Changing an antibody's interface with a GXWXG protein

The starting design was an antibody Fv, modelled with its VH and VL loops resting on a mostly helical face of a GXWXG protein from Candidatus Kentron sp. FW. Its structures are predictions, and every change in binding was computed from them rather than measured.

Target sequence: MSEKSVANFIEKCLSGDARQEDIDDFVEQWHEGDGGLPLNEYLGMTETEYSLWVTNPETLSIVIDNHRMVRSTIPRPPVSAIEGKGLRVAV

Starting design: VH: DVQLQESGPSLVKPSQTLSLTCSVTGDSVTSGAWSWIRKFPGNRLEYMGFVSRSGSTLYNPSLKSRISITRDTSKNQYYLDLNSVTTEDTATYYCANGELYYWGQGTLVTVSA VL: DIVLTQSPATLSVTPGNSVSLSCRASQSISLDLHWYQQKSHESPRLLIKYTVQLVSGIPSRFSGSGSGTDFTLSINSVETEDFGMYFCQQSYKRPWTFGGGTKLEIK

Folding the sequences together gives this model.
């Protein structure tokens, strides 16, 4: 409760608090920073996403878009017709 | 056009404090992070620590509480103090920026009785 | 601490030939491996960052590859100005560490 995770680069892009062009600023902050995380985790990337981005920087927009698509696929529960038993909406 | 230059004594006696200065030109010492690295005889490099853009510091645990990195924004300099040196601290000392892209020329410090 | 082991310790090459320098990490460091050159009487020079990213101003005959624990610096058609020491450095975990270096010398 008292400890809060700081939003990473990907999360900030999804919320609109950062743009993809800001990634170099985040890398710079990581260089100066707390030293607690590997860079890919600091940015909010899986190892696969990080490898794509490091080897082909053009893939950054795809990485961000994939995170947007995953968030937006959480279904609205029209399945409430079966929710007489309390079943939560699947994602 | 960023340049770094180490200065300080080349000979220090055991148990004394090794004090070095890095003079930065072509950039402000407050616009980035600044590091100290040393190279021992036999080509072993050790990252010692840095002072961040905000003035926070992070040190290699191997140096424990012996190390201090500070800066003086009015002189555009940053400093290394290493306390209680022994002959094992004999090395070439480099200043560098946080990314380790810009390096000074290095200064050999010998610790000897 | 993450140990980086460079091999060979010394590599003798005739100018014009190509070489590869090895760096192995004691644990996975993802792609967070950087290469430096240090010639006699000069400061270290960053050549490649993040395994593969050639630094601006570095000749294209330098390249890097690898991931995880095994990394390679390749120099295509070595030139006389390339002789000197080469170091790898990891930025995956604090404290940052360097390899022991490979000396590239004229055969």
């Amino acid at each position: 409760m008292s400890e809060k995770s700081v939003a990473n680069f990907i999360e900030k892009c999804l919320s609109g608090d950062a743009r993809q062009e800001d990634i170099d600023d985040f890398v710079e902050q990581w260089h100066e920073g707390d030293g607690g995380l590997p860079l890919n985790e600091y940015l909010g990337m899986t190892e696969t996403e990080y490898s794509l981005w490091v080897t082909n920087p053009e893939t950054l927009s795809i990485v961000i878009d994939n995170h947007r698509m995953v968030r937006s696929t959480i279904p609205r529960p029209p399945v409430s017709a079966i929710e007489g038993k309390g079943l939560r909406v699947a994602v | 056009d960023v340049q770094l230059q180490e200065s300080g004594p080349s000979l220090v006696k055991p148990s004394q404090t090794l004090s070095l200065t890095c003079s930065v030109t072509g950039d402000s010492v407050t616009s980035g992070a600044w590091s100290w690295i040393r190279k021992f005889p036999g080509n072993r490099l050790e990252y010692m620590g840095f002072v961040s853009r905000s003035g926070s510091t992070l040190y290699n645990p191997s140096l424990k509480s012996r190390i201090s990195i500070t800066r003086d924004t009015s002189k555009n300099q940053y400093y290394l103090d290493l306390n209680s040196v022994t002959t094992e601290d004999t090395a070439t000392y480099y200043c560098a920026n946080g990314e380790l892209y810009y390096w000074g020329q290095g200064t050999l410090v010998t610790v000897s009785a | 601490d993450i140990v980086l082991t460079q091999s060979p310790a010394t590599l003798s090459v005739t100018p014009g030939n190509s070489v590869s320098l090895s760096c192995r990490a004691s644990q996975s460091i993802s792609l967070d491996l950087h290469w430096y050159q240090q010639k006699s009487h000069e400061s270290p020079r960053l050549l490649i960052k993040y395994t593969v990213q050639l630094v601006s101003g570095i000749p294209s005959r330098f390249s890097g590859s690898g991931s995880g624990t095994d990394f390679t610096l390749s120099i295509n058609s070595v030139e006389t100005e390339d002789f000197g020491m080469y170091f790898c450095q990891q930025s995956y975990k604090r404290p940052w560490t360097f390899g022991g270096g490979t000396k590239l010398e004229i055969k």

Numbering runs sequentially along each chain. VH gathered at the acidic end of one target helix, where its Arg53 formed salt bridges with Glu28 and Glu32. VL reached from the target's His31 and the following loop across to another helix, which carries Tyr50, Ser51 and Val54.

The first candidate, VH F50T, was expected to leave binding about the same. Phe50, in CDR-H2, had leaned on the target's Glu32, whereas the smaller threonine made no lasting contact. The ring apparently contributed little there.

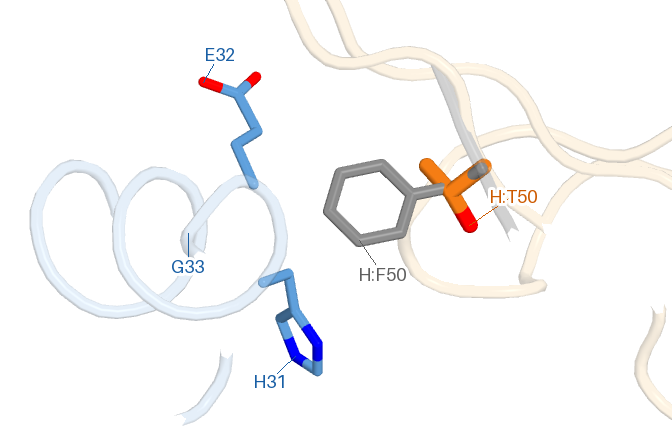
VH F50T near target His31, Glu32 and Gly33, with the old side chain gray, the new one orange and target residues blue. Each close-up shows one of several predicted models, with close polar atoms joined by dashes; the text goes by what most predictions agree on, which may be fewer bonds.

VL D32G was expected to hurt. Asp32, in CDR-L1, had rested against the target's Tyr50 and hydrogen-bonded to it. With glycine, the complex could not be modelled confidently, perhaps because no side chain remained to engage the tyrosine.

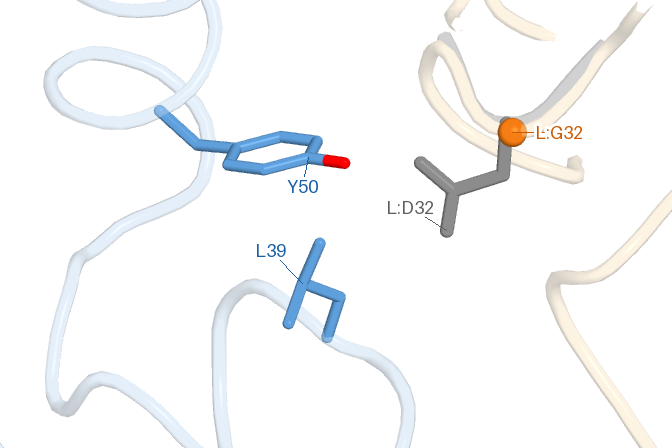
VL D32G laid onto the earlier design's pose, with target Leu39 and Tyr50.

No real difference was expected from VL V55M. Neither valine nor methionine at this CDR-L2 position kept in touch with the target, which probably explains the indifference.

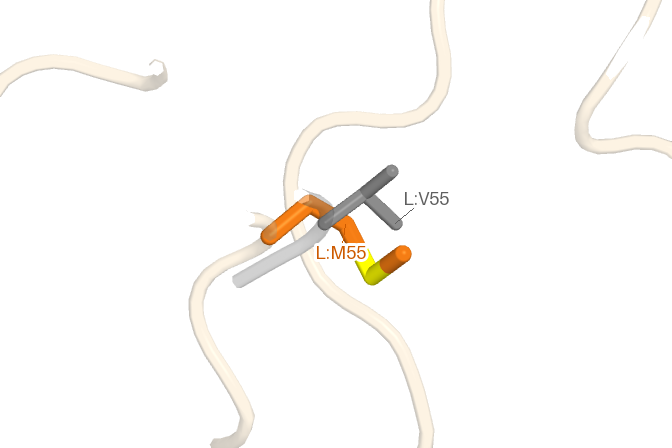
VL V55M, with no target residue near enough to draw.

Nearby, VL Q53L was expected to hurt. Gln53 had hydrogen-bonded to the backbone of the target's Val54, and the leucine candidate had no reliable placement. Leucine's side chain cannot form that bond, suggesting that a polar group matters here even beside a hydrophobic target residue.

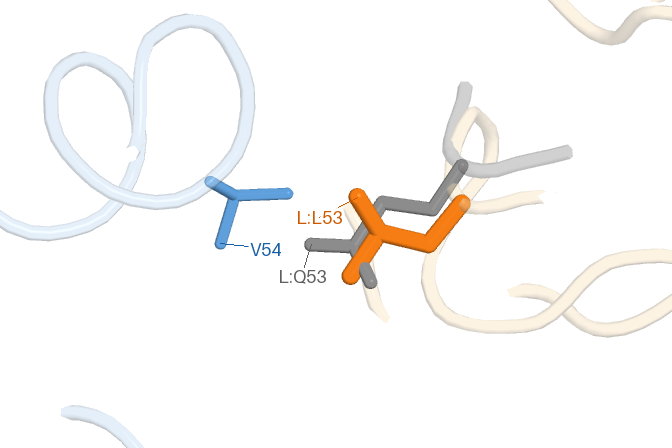
VL Q53L beside target Val54.

With VL S91T, in CDR-L3, expected binding was essentially unchanged. Serine had only grazed the target's Trp30, while threonine, larger by a methyl group, settled against it. The added contact brought no clear benefit, so the starting design remained the running best.

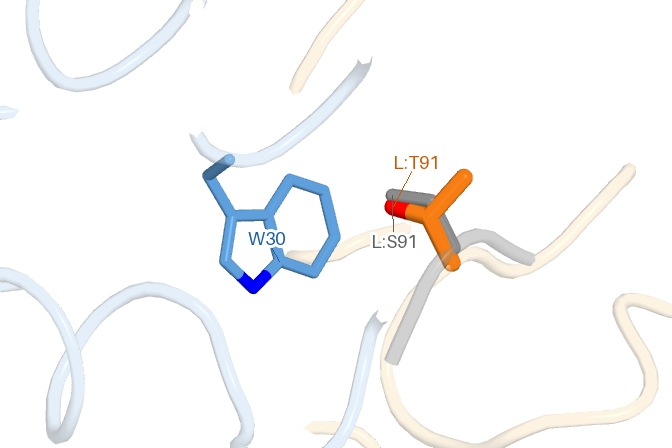
VL S91T beside target Trp30.

One position along, VL Y92V was expected to hurt. Tyr92 had lain against Pro38 in the target's loop, and with valine the binding arrangement became uncertain. Aromatic rings pair well with proline, and a short, branched side chain may be a poor substitute for that flat surface.

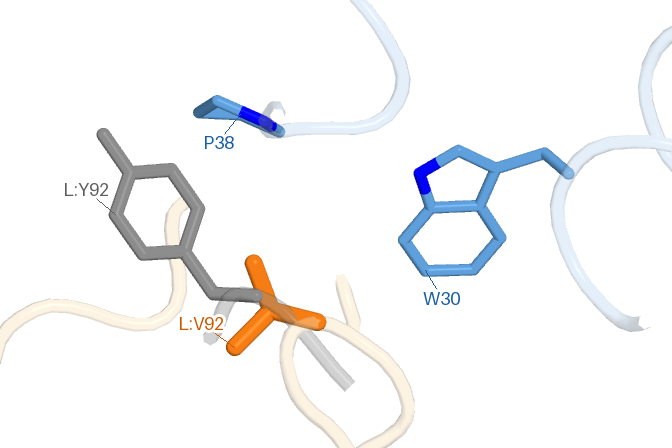
VL Y92V with target Trp30 and Pro38.

The model also expected VL Y50P to hurt. The binder's Tyr50, in CDR-L2, had hydrogen-bonded to the target's His31 and packed against Leu39. The proline candidate could not be placed with confidence. Proline removes both ring and hydroxyl and constrains the backbone, so any of these effects could be responsible.

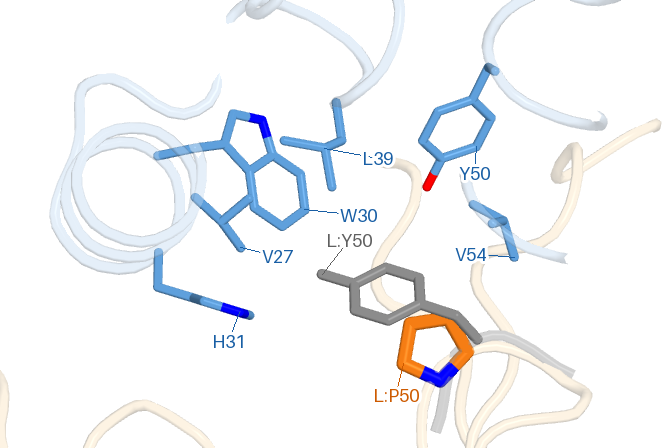
VL Y50P laid onto the earlier design's pose, with target Val27, Trp30, His31, Leu39, Tyr50 and Val54.

VH S52N was expected to help, and it became the running best. Ser52, in CDR-H2, had scarcely reached the target's Glu32. Asparagine packed against that residue and hydrogen-bonded to its backbone, so the longer polar side chain plausibly closed a gap. Elsewhere, VL Tyr50 lost its bond to the target's His31, which suggests that bond was dispensable.

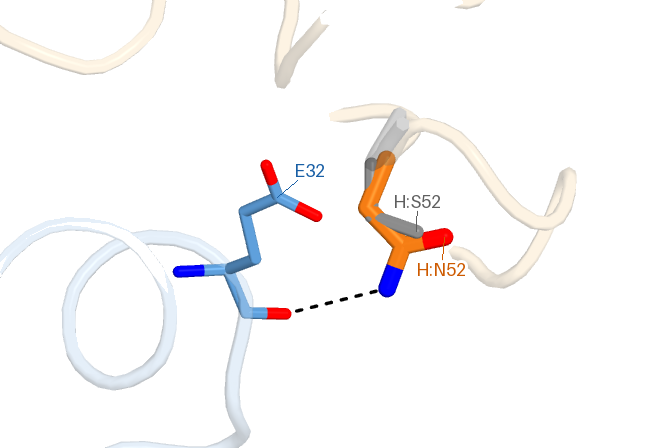
VH S52N beside target Glu32, with the old binder laid onto the new pose.

On this new background, VL D32V was expected to hurt badly. Aspartate's hydrogen bond and packing with the target's Tyr50 gave way to an uncertain complex. Valine is similar in size but has no polar group to offer a tyrosine hydroxyl, a likely part of the problem.

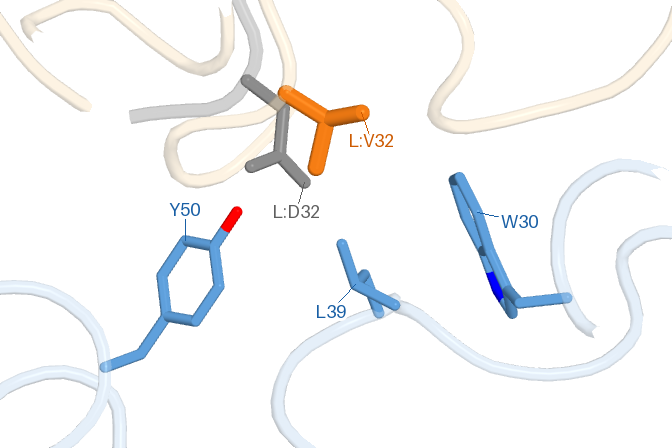
VL D32V with target Trp30, Leu39 and Tyr50.

Next door in CDR-L1, VL L31M was expected to help. Leucine had touched the target's Ser51 and Val54, and methionine kept both while also reaching Tyr50. Its long, flexible side chain may follow the helix surface better. Meanwhile, VH Arg53 gained a backbone hydrogen bond with the target's Glu32, and VL Arg94 lost its bond to the backbone of His31. Met31 joined VH Asn52 in the running best.

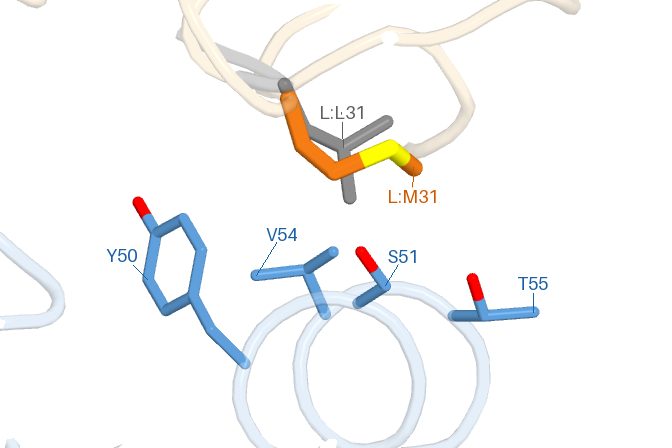
VL L31M with target Tyr50, Ser51, Val54 and Thr55.

VL D32N was expected to hurt. Like aspartate, asparagine packed on the target's Tyr50 and hydrogen-bonded to it. The candidate even gained contacts: VH Ala33 touched the target's Glu32, VL Ser30 bonded to Glu47, and VL Arg94 recovered its bond to the His31 backbone. These contacts do not explain the setback, though a charged carboxylate may accept a stronger hydrogen bond than a neutral amide.

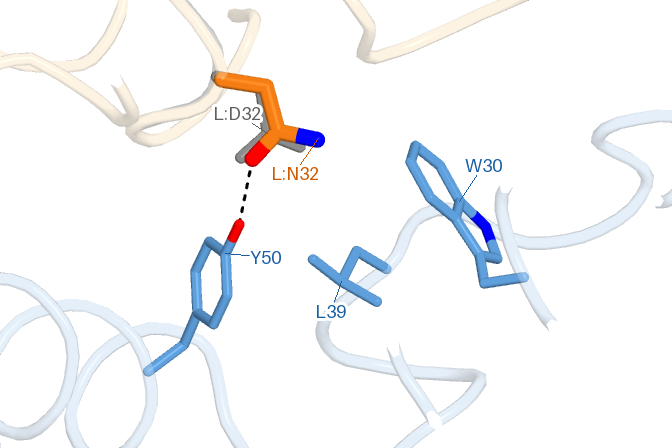
VL D32N with target Trp30, Leu39 and Tyr50.

The change VL D32L was expected to hurt a great deal. Where aspartate had bonded to the target's Tyr50, leucine left the model without a dependable arrangement. Leucine branches like aspartate, so a similar shape without the polar chemistry seemed insufficient.

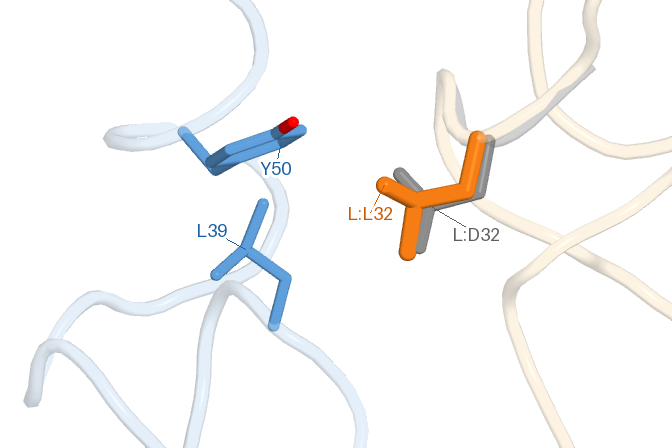
VL D32L with target Leu39 and Tyr50.

VL D32R, too, was expected to hurt severely. The aspartate's partnership with the target's Tyr50 was replaced by a complex too uncertain to interpret. Arginine is polar, but it is much longer, positively charged and a hydrogen-bond donor, all plausible mismatches for a site that suited a short acceptor.

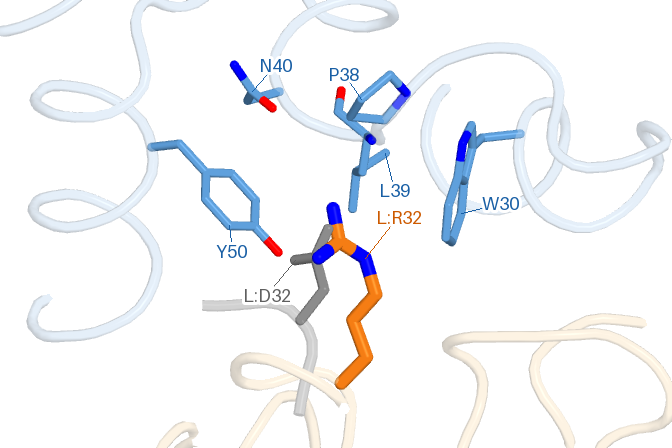
VL D32R with target Trp30, Pro38, Leu39, Asn40 and Tyr50.

VL W96F was expected to help greatly and was carried forward as the running best. Tryptophan and phenylalanine at this CDR-L3 position both packed on the target's Trp30 and His31. The visible difference lay at VL Arg94, which now hydrogen-bonded to the backbone of His31 and Gly33. The smaller ring may have let the loop seat more comfortably while keeping its aromatic contacts.

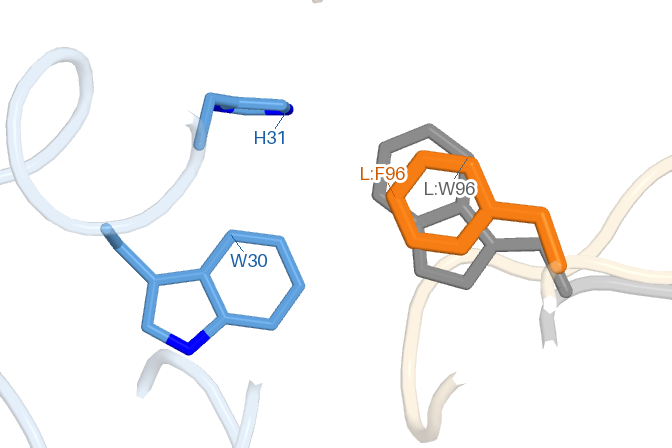
VL W96F with target Trp30 and His31.

Tried again with Phe96 in place, VL D32N was still expected to hurt. Asparagine again preserved the hydrogen bond and packing with the target's Tyr50, but this time VL Met31 lost contact with that tyrosine. Since the earlier setback came without this loss, the missing charge is the more consistent explanation, though still an inference.

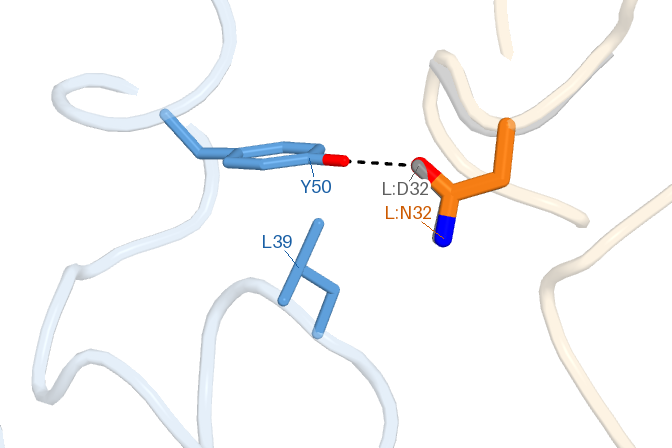
VL D32N with target Leu39 and Tyr50.

The best design overall combined VH S52N, VL L31M and VL W96F. It had a confidently modelled interface and was expected to bind far better than the start.

Final design: VH: DVQLQESGPSLVKPSQTLSLTCSVTGDSVTSGAWSWIRKFPGNRLEYMGFVNRSGSTLYNPSLKSRISITRDTSKNQYYLDLNSVTTEDTATYYCANGELYYWGQGTLVTVSA VL: DIVLTQSPATLSVTPGNSVSLSCRASQSISMDLHWYQQKSHESPRLLIKYTVQLVSGIPSRFSGSGSGTDFTLSINSVETEDFGMYFCQQSYKRPFTFGGGTKLEIK

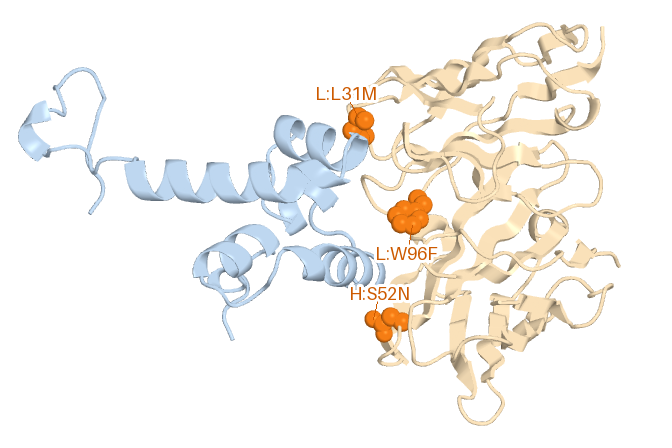
The whole final complex, with the target pale blue, the binder pale orange and side chains that differ from the start as orange spheres.

For this target, the predictions favor a short acidic side chain facing its Tyr50. VL Asp32 outperformed every replacement tried, including the closely related asparagine. Beside it, they favor flexible methionine at VL 31 to cover the target's Tyr50, Ser51 and Val54, and polar glutamine at VL 53 to reach the Val54 backbone.

They also favor aromatic rings at VL 50 against the target's Leu39, at VL 92 against Pro38, and at VL 96 against Trp30 and His31, where phenylalanine did much better than tryptophan. Around the target's Glu32, asparagine at VH 52 is preferred for its backbone hydrogen bond. VH Arg53 and VL Arg94 supplied salt bridges and backbone bonds nearby, although neither was varied. VH 50, VL 55 and VL 91 each tolerated the one change tried. The predictions argue against hydrophobic replacements at VL 32 or 53, glycine or arginine at VL 32, and trading the tyrosines at VL 50 and 92 for proline and valine, respectively.